The target is a bacterial gamma-glutamylcyclotransferase AIG2-like domain-containing protein.

Target sequence: MNLAFYGTLRDRDILHHVVGESLEPYFVETRAVKGWACLRIVDQAYPLLRSDAAAVTTFDLYHETPEDCWRRLVDYEGDEYFPGELSIDGISYTVFLPENDLQPSPEEWSLETFQRRDKTQYLKDLL

Starting binder: MTIAEEVQALYDKYLASPDLPAGLKEFAYALADLVKEKAGKMSAAERAEFFRTLFEGWQAFRAEYVRRLGPLPRRHR

Structure prediction before any mutation:
């Protein structure tokens, strides 16, 4: 299964903790994709993804990831996200999209800001 | 069996769970297993309908969970 990550799973420490193994053998590239905004959710450290023709979102792309990581990813994404599809250069990726009841803020989410501002407390809560 | 019929069968199975929080999780796993099993064998048009059908089933289950037990837990609070 091909996976695209735009949020907290782009942090390698979080990804390895969640999956329990390294996905680096399946990593293809980090790619800026036009048409998507990555926005911080109100009162949360993590983002949602929204269609926006003027915006650009950075994705980490993985190809043919092991079957055994899938349930761990579903567990991590919880009830607030659901698997959807994103096509990049004709290649289909599974992406975890937000449920309709999540409230975006106007603040753009970036991995660098998350890692500087929120990651330490986020990891502590994740255990 | 159509994708809609498969999703309905999974919905009915896990909604009947005496432990509905566990049923919600198992339904999520079952839908994710369908994505893993079937999405790679579909055309783009078939995948669009497939993901729509799964999403609608998931939304329906979440709505029924909320009706019975109240708000879903947040991932991080």
């Amino acid at each position: 299964m091909n996976l695209a990550f735009y949020g907290t799973l782009r942090d390698r420490d979080i990804l390895h903790h969640v999956v329990g193994e390294s996905l680096e053998p399946y990593f293809v590239e980090t790619r800026a994709v036009k048409g998507w905004a990555c926005l911080r959710i109100v009162d949360q450290a993590y983002p949602l993804l929204r269609s926006d023709a003027a915006a650009v979102t950075t994705f980490d792309l993985y190809h043919e990831t092991p079957e055994d990581c899938w349930r761990r990813l579903v567990d991590y994404e919880g009830d607030e996200y659901f698997p959807g599809e994103l096509s990049i250069d004709g290649i289909s990726y599974t992406v975890f999209l937000p449920e309709n009841d999540l409230q975006p803020s106007p603040e753009e989410w970036s991995l660098e800001t998350f890692q500087r501002r929120d990651k330490t407390q986020y990891l502590k809560d994740l255990l | 069996m159509t994708i809609a019929e498969e999703v309905q069968a999974l919905y009915d199975k896990y909604l009947a769970s005496p432990d509905l929080p566990a049923g919600l999780k198992e339904f999520a796993y079952a839908l994710a297993d369908l994505v893993k099993e079937k999405a790679g064998k579909m055309s783009a048009a078939e995948r669009a309908e497939f993901f729509r059908t799964l999403f609608e089933g998931w939304q329906a289950f979440r709505a029924e969970y909320v009706r019975r037990l109240g708000p879903l837990p947040r991932r991080h609070r």

Nothing was measured in the lab: every structure and outcome here was a computational prediction.

## Trial 1: K36→W

According to the prediction, the K36→W variant bound far better than the parent sequence, the best design so far. In the binder's second helix, lysine had lain against the target's M1 and formed a salt bridge with E67. Tryptophan gave up that bridge but still touched both residues and also reached P66 and W70. A broad ring probably suited this partly nonpolar patch better than a flexible charged chain. W36 was carried forward.

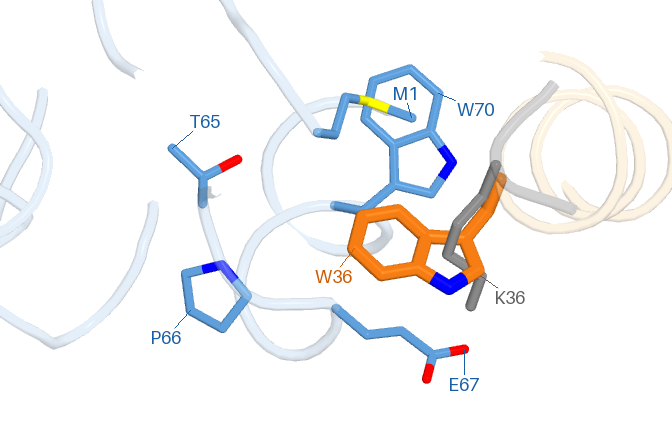
K36→W beside the target's M1, P66, E67 and W70, with the old side chain gray, the new one orange and target residues blue. The close-ups each come from a single predicted structure, whose polar contacts are dashed; the discussion ignores those that don't recur across predictions.

## Trial 2: F51→M

F51→M likely made the binder much looser than the parent sequence. From the third helix, phenylalanine had covered the target's strand at P83, G84 and E85; methionine reached only the first two. Contacts gained elsewhere did not compensate, suggesting that this stretch needed a flat, rigid ring. F51 stayed.

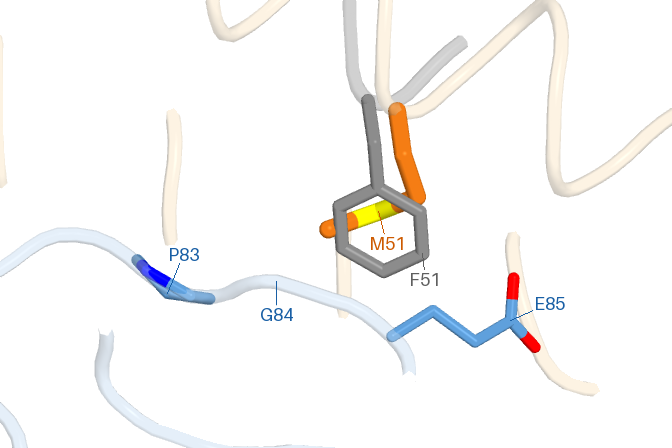
F51→M with the target's P83, G84 and E85.

## Trial 3: F55→R

The predicted effect of F55→R was to strengthen binding. Phenylalanine, also in the third helix, had touched only the target's F82. Arginine preserved that contact while adding a hydrogen bond to the P98 backbone and a salt bridge with E99. Its long chain and charged tip seemed to fit a site where an aromatic residue bordered an acidic loop. R55 joined the parent sequence.

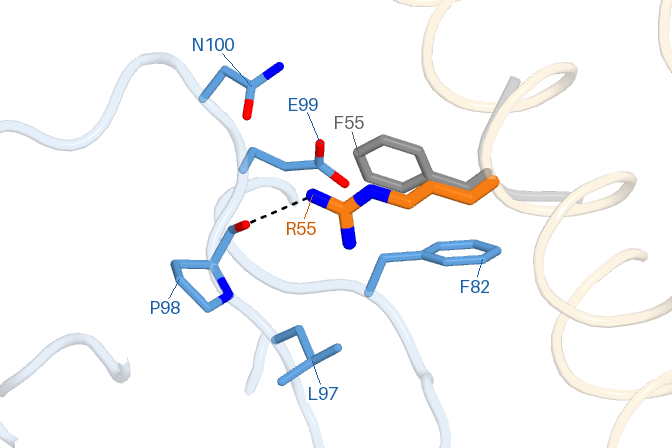
F55→R with the target's F82, P98 and E99.

## Trial 4: A32→G

The A32→G variant was predicted to bind far worse than the parent sequence. Alanine in the second helix had nestled against the target's W70 and V74, with a backbone hydrogen bond to W70. Glycine lost that bond and only grazed W70. Removing the methyl group and making the helix more flexible may have unsettled this close approach in this sequence. Alanine was retained.

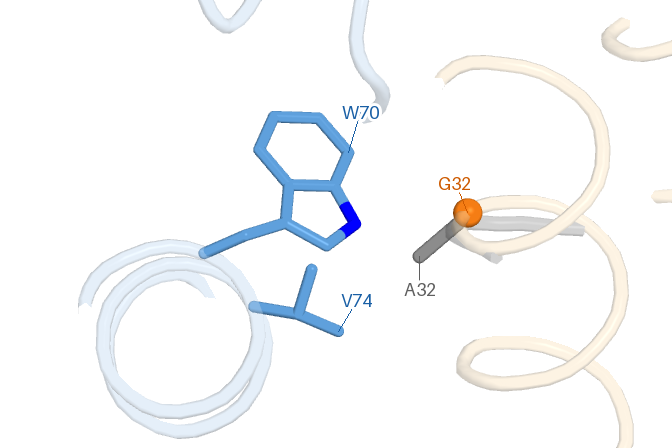
A32→G with the target's W70 and V74.

## Trial 5: H76→T

H76→T likely made the binder neither tighter nor looser. Histidine, in the binder's C-terminal tail, had rested on the target's Y122, whereas threonine just brushed D125. The neighboring binder residue R77 picked up the target's L126, so the tail may simply have traded one peripheral contact for another. The substitution was not kept.

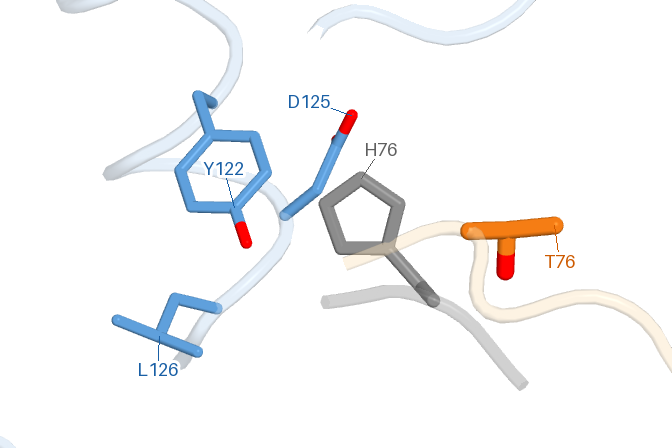
H76→T with the target's Y122, D125 and L126.

## Trial 6: R47→N

R47→N left predicted binding about where it was. Arginine in the third helix had lain along the target's E85 and formed a salt bridge with it. The shorter, neutral asparagine hydrogen-bonded to the same glutamate, so a polar partner appeared sufficient here. The parent sequence kept R47.

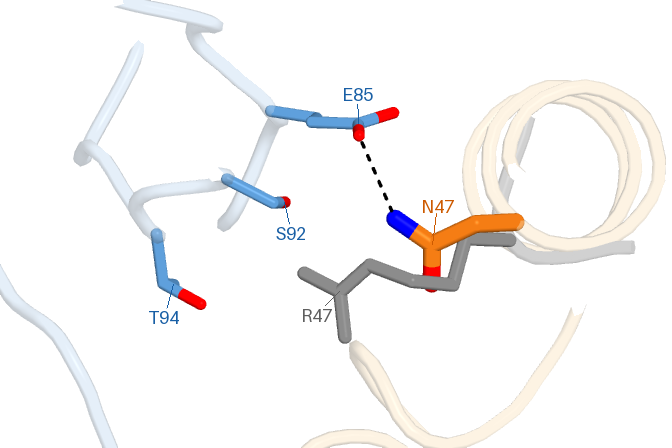
R47→N with the target's E85, S92 and T94.

## Trial 7: A28→R

According to the prediction, the A28→R variant bound better than the parent sequence. Alanine in the second helix had made no lasting contact. Arginine stretched across the target's G78 and D79, formed a salt bridge with D79 and hydrogen-bonded to the backbones of V74 and G78. Backbone carbonyls at the end of a helix, next to an aspartate, make a natural site for a positive charge, which plausibly explained the gain. R28 was carried forward.

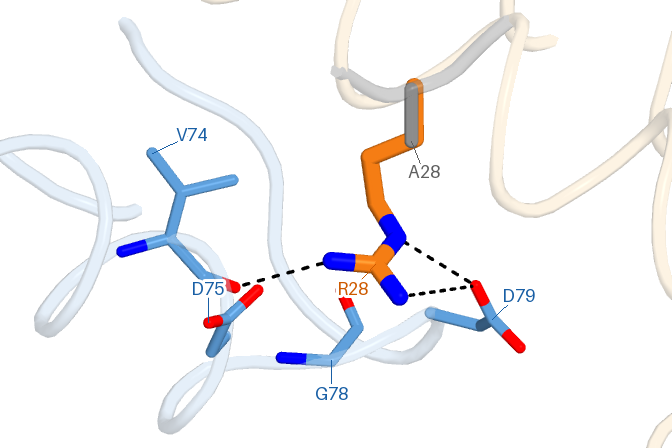
A28→R with the target's V74, D75, G78 and D79.

## Trial 8: R77→F

R77→F likely left the binder about as tight as the parent sequence. The binder's last residue had had no steady partner, and phenylalanine settled against the target's Y122, D125 and L126. The extra contact brought no evident benefit, perhaps because ordering a mobile chain end has its own cost. R77 remained.

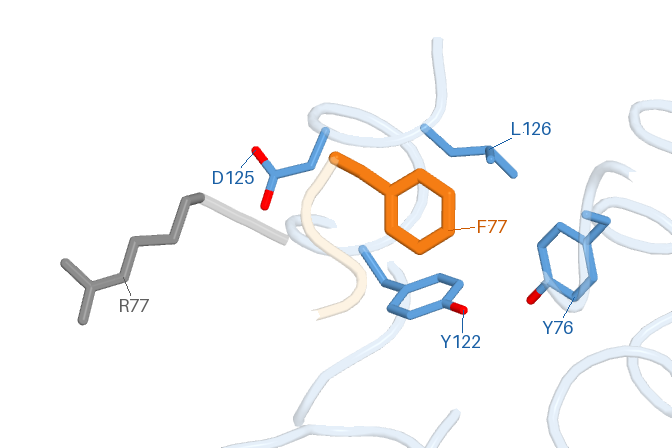
R77→F, with the old binder laid onto the new pose, beside the target's Y122, D125 and L126.

## Trial 9: L54→F

In the model, L54→F weakened binding sharply. Leucine in the third helix had sat against the target's F82, but phenylalanine met P83 instead. The binder's L31 also lost F82, and its R28 lost the hydrogen bond to the target's V74 backbone, though it gained a salt bridge with D75. The ring was probably too bulky and disturbed the fit around F82. L54 stayed.

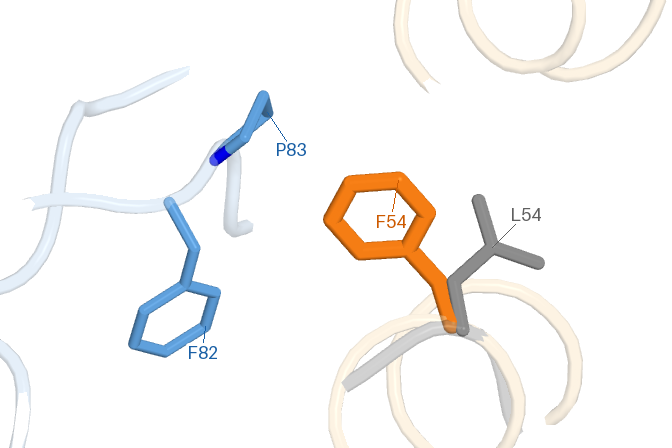
L54→F with the target's F82 and P83.

## Trial 10: H76→F

The H76→F variant was predicted to bind no differently from the parent sequence. In the parent's model, histidine now only skimmed the target's Q44, while phenylalanine lay against Y122, D125 and L126. As at binder position 77, an aromatic ring on that patch seemed to count for little, and it was not adopted.

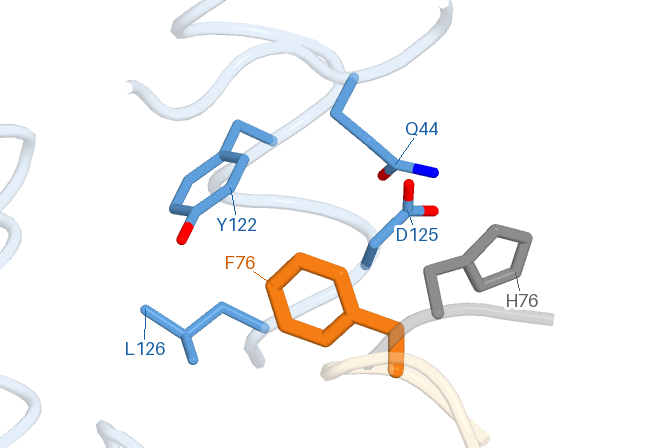
H76→F with the target's Q44, Y122, D125 and L126.

## Trial 11: Y29→R

Y29→R likely made the binder neither tighter nor looser. Tyrosine in the second helix had spanned the target's R71, V74 and D75, hydrogen-bonding to D75. Arginine offered only a salt bridge with D75, which the binder's R28 now engaged too. Charge pairing may have offset the lost ring contacts. Y29 was retained.

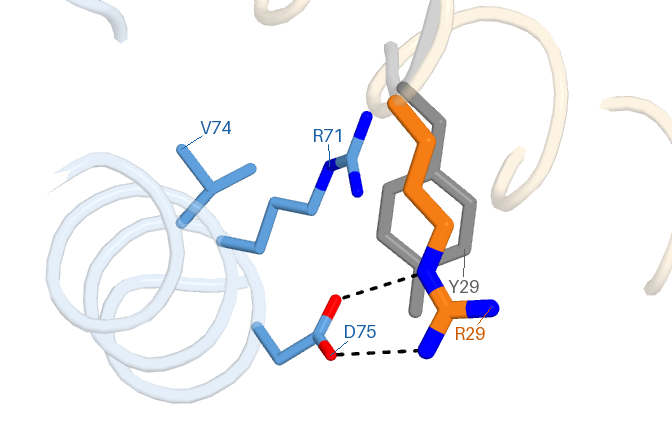
Y29→R with the target's R71, V74 and D75.

## Trial 12: A32→G

Tried again on the current parent sequence, A32→G left predicted binding essentially unchanged. Glycine again lost alanine's nonpolar contacts with the target's W70 and V74, but this time the backbone hydrogen bond to W70 survived. The only sequence difference from trial 4 was the binder's R28, one helical turn away, which may have held the helix in place. A32 stayed.

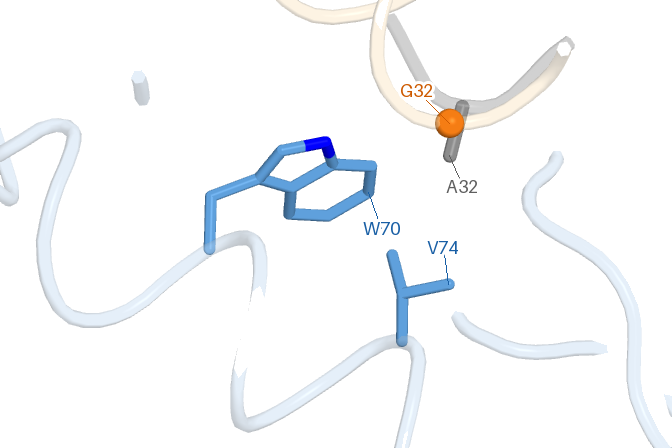
A32→G with the target's W70 and V74.

## Trial 13: A39→K

According to the prediction, the A39→K variant bound about as well as the parent sequence. Alanine, late in the second helix, had not engaged the target. Lysine reached the target's M1, but a flexible side chain meeting a chain terminus probably added little. It was not kept.

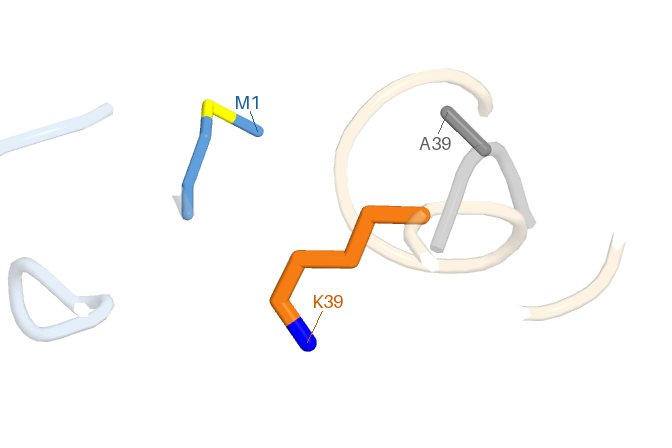
A39→K with the target's M1.

## Trial 14: R74→S

R74→S likely made no difference to how tightly the binder held. Arginine in the tail had formed a salt bridge with the target's E80, which the short serine scarcely reached. That bridge appeared dispensable, as solvent-exposed ion pairs often are. The parent sequence was unchanged.

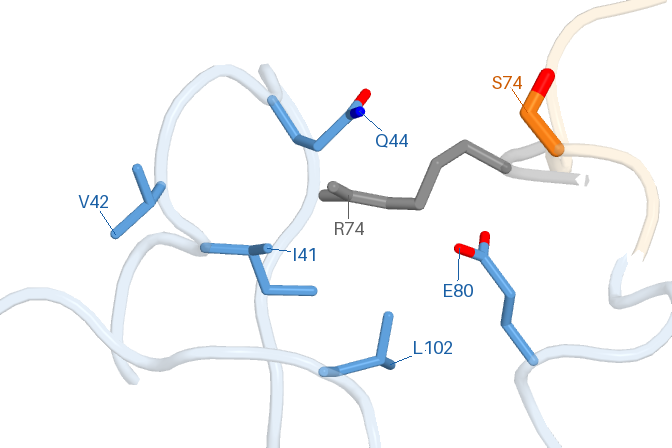
R74→S with the target's Q44, E80 and L102.

## Trial 15: R28→K

R28→K left computed binding much as it was. Lysine lost arginine's hydrogen bond to the target's V74 backbone but still touched that residue, and it preserved both the G78 backbone bond and the D79 salt bridge. Either long, positive side chain seemed to serve. R28 remained.

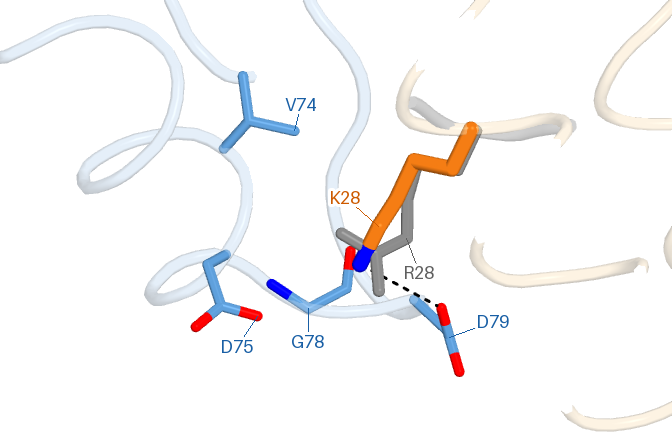
R28→K with the target's V74, G78 and D79.

## Trial 16: R74→K

The R74→K variant was predicted to bind no differently from the parent sequence. Despite retaining the charge, lysine lost the salt bridge with the target's E80 and made only glancing contact with Q44, Y46 and E80. This agreed with the serine result, and arginine stayed.

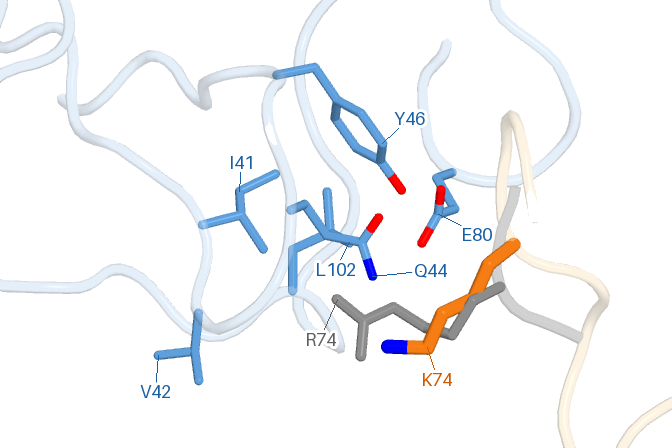
R74→K with the target's Q44, Y46 and E80.

## Trial 17: R75→E

R75→E likely made the binder neither tighter nor looser. This tail arginine had leaned on the target's Y46 and Y81, formed a salt bridge with E77 and hydrogen-bonded to Y122 and, through its own backbone, to E80. Glutamate instead touched E80 and bonded to the D79 backbone, bringing its negative charge near both acids. The contacts did not explain why this was tolerated. R75 was retained.

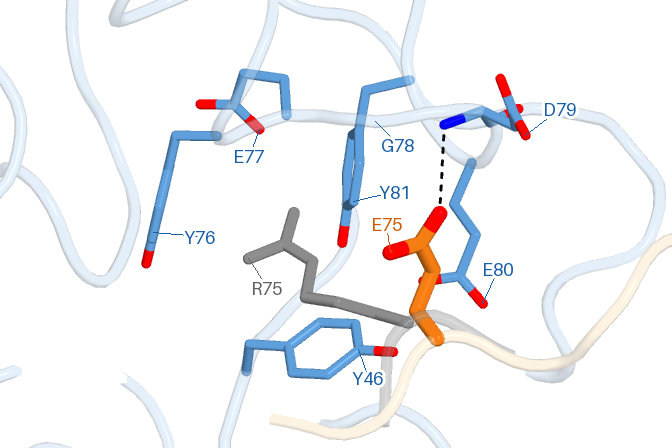
R75→E with the target's Y46, E77, D79, E80 and Y81.

## Trial 18: D33→S

D33→S had no clear effect on predicted binding. Aspartate in the second helix had formed a salt bridge with the target's R71. Serine found no steady partner, and the binder's Y29 lost touch with R71 too, suggesting that this target residue contributed little. D33 stayed.

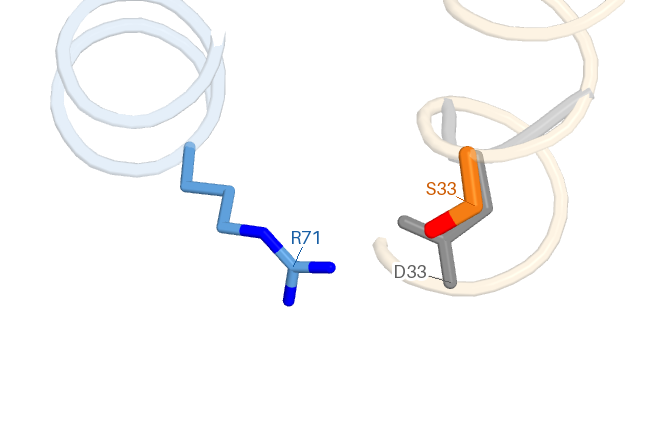
D33→S with the target's R71.

## The final design

The best design carried K36→W + F55→R + A28→R and was predicted to bind far better than the starting binder, with a confidently modelled interface.

Final binder: MTIAEEVQALYDKYLASPDLPAGLKEFRYALADLVWEKAGKMSAAERAEFFRTLREGWQAFRAEYVRRLGPLPRRHR

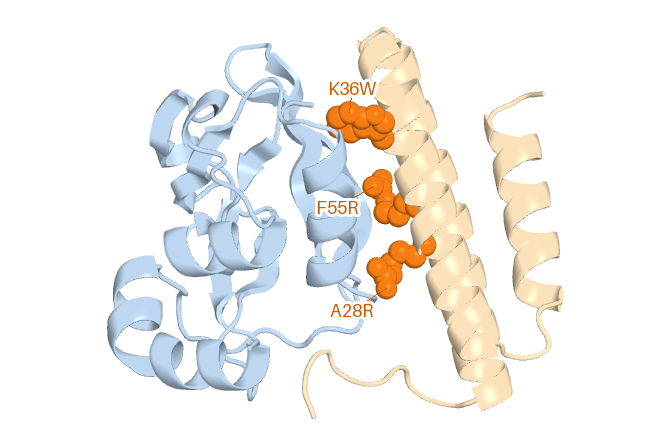
The final complex, with the target pale blue, the binder pale orange and the side chains that differ from the start as orange spheres.

## What the target wants

The predictions favored an interface carried by the binder's second and third helices. On the second, they preferred tryptophan at 36 against the target's P66, E67 and W70, and arginine or lysine at 28 reaching the target's G78 and D79. Alanine was the safer choice at 32, since glycine was tolerated only with R28 present.

On the third helix, they favored phenylalanine at 51 over the target's P83 to E85, and leucine at 54 against F82. Arginine was preferred at 55, although only its F82 contact persisted in the final model, leaving the reason uncertain. The binder's L31, W58 and R62 also engaged the target's F82 or the acidic loops nearby, but were never varied.

The changes to avoid were methionine at 51 and a bulkier ring at 54. Binder positions 29, 33, 39, 47 and 74 to 77 tolerated the single substitutions tried, and extra contacts from the tail brought no predicted gain.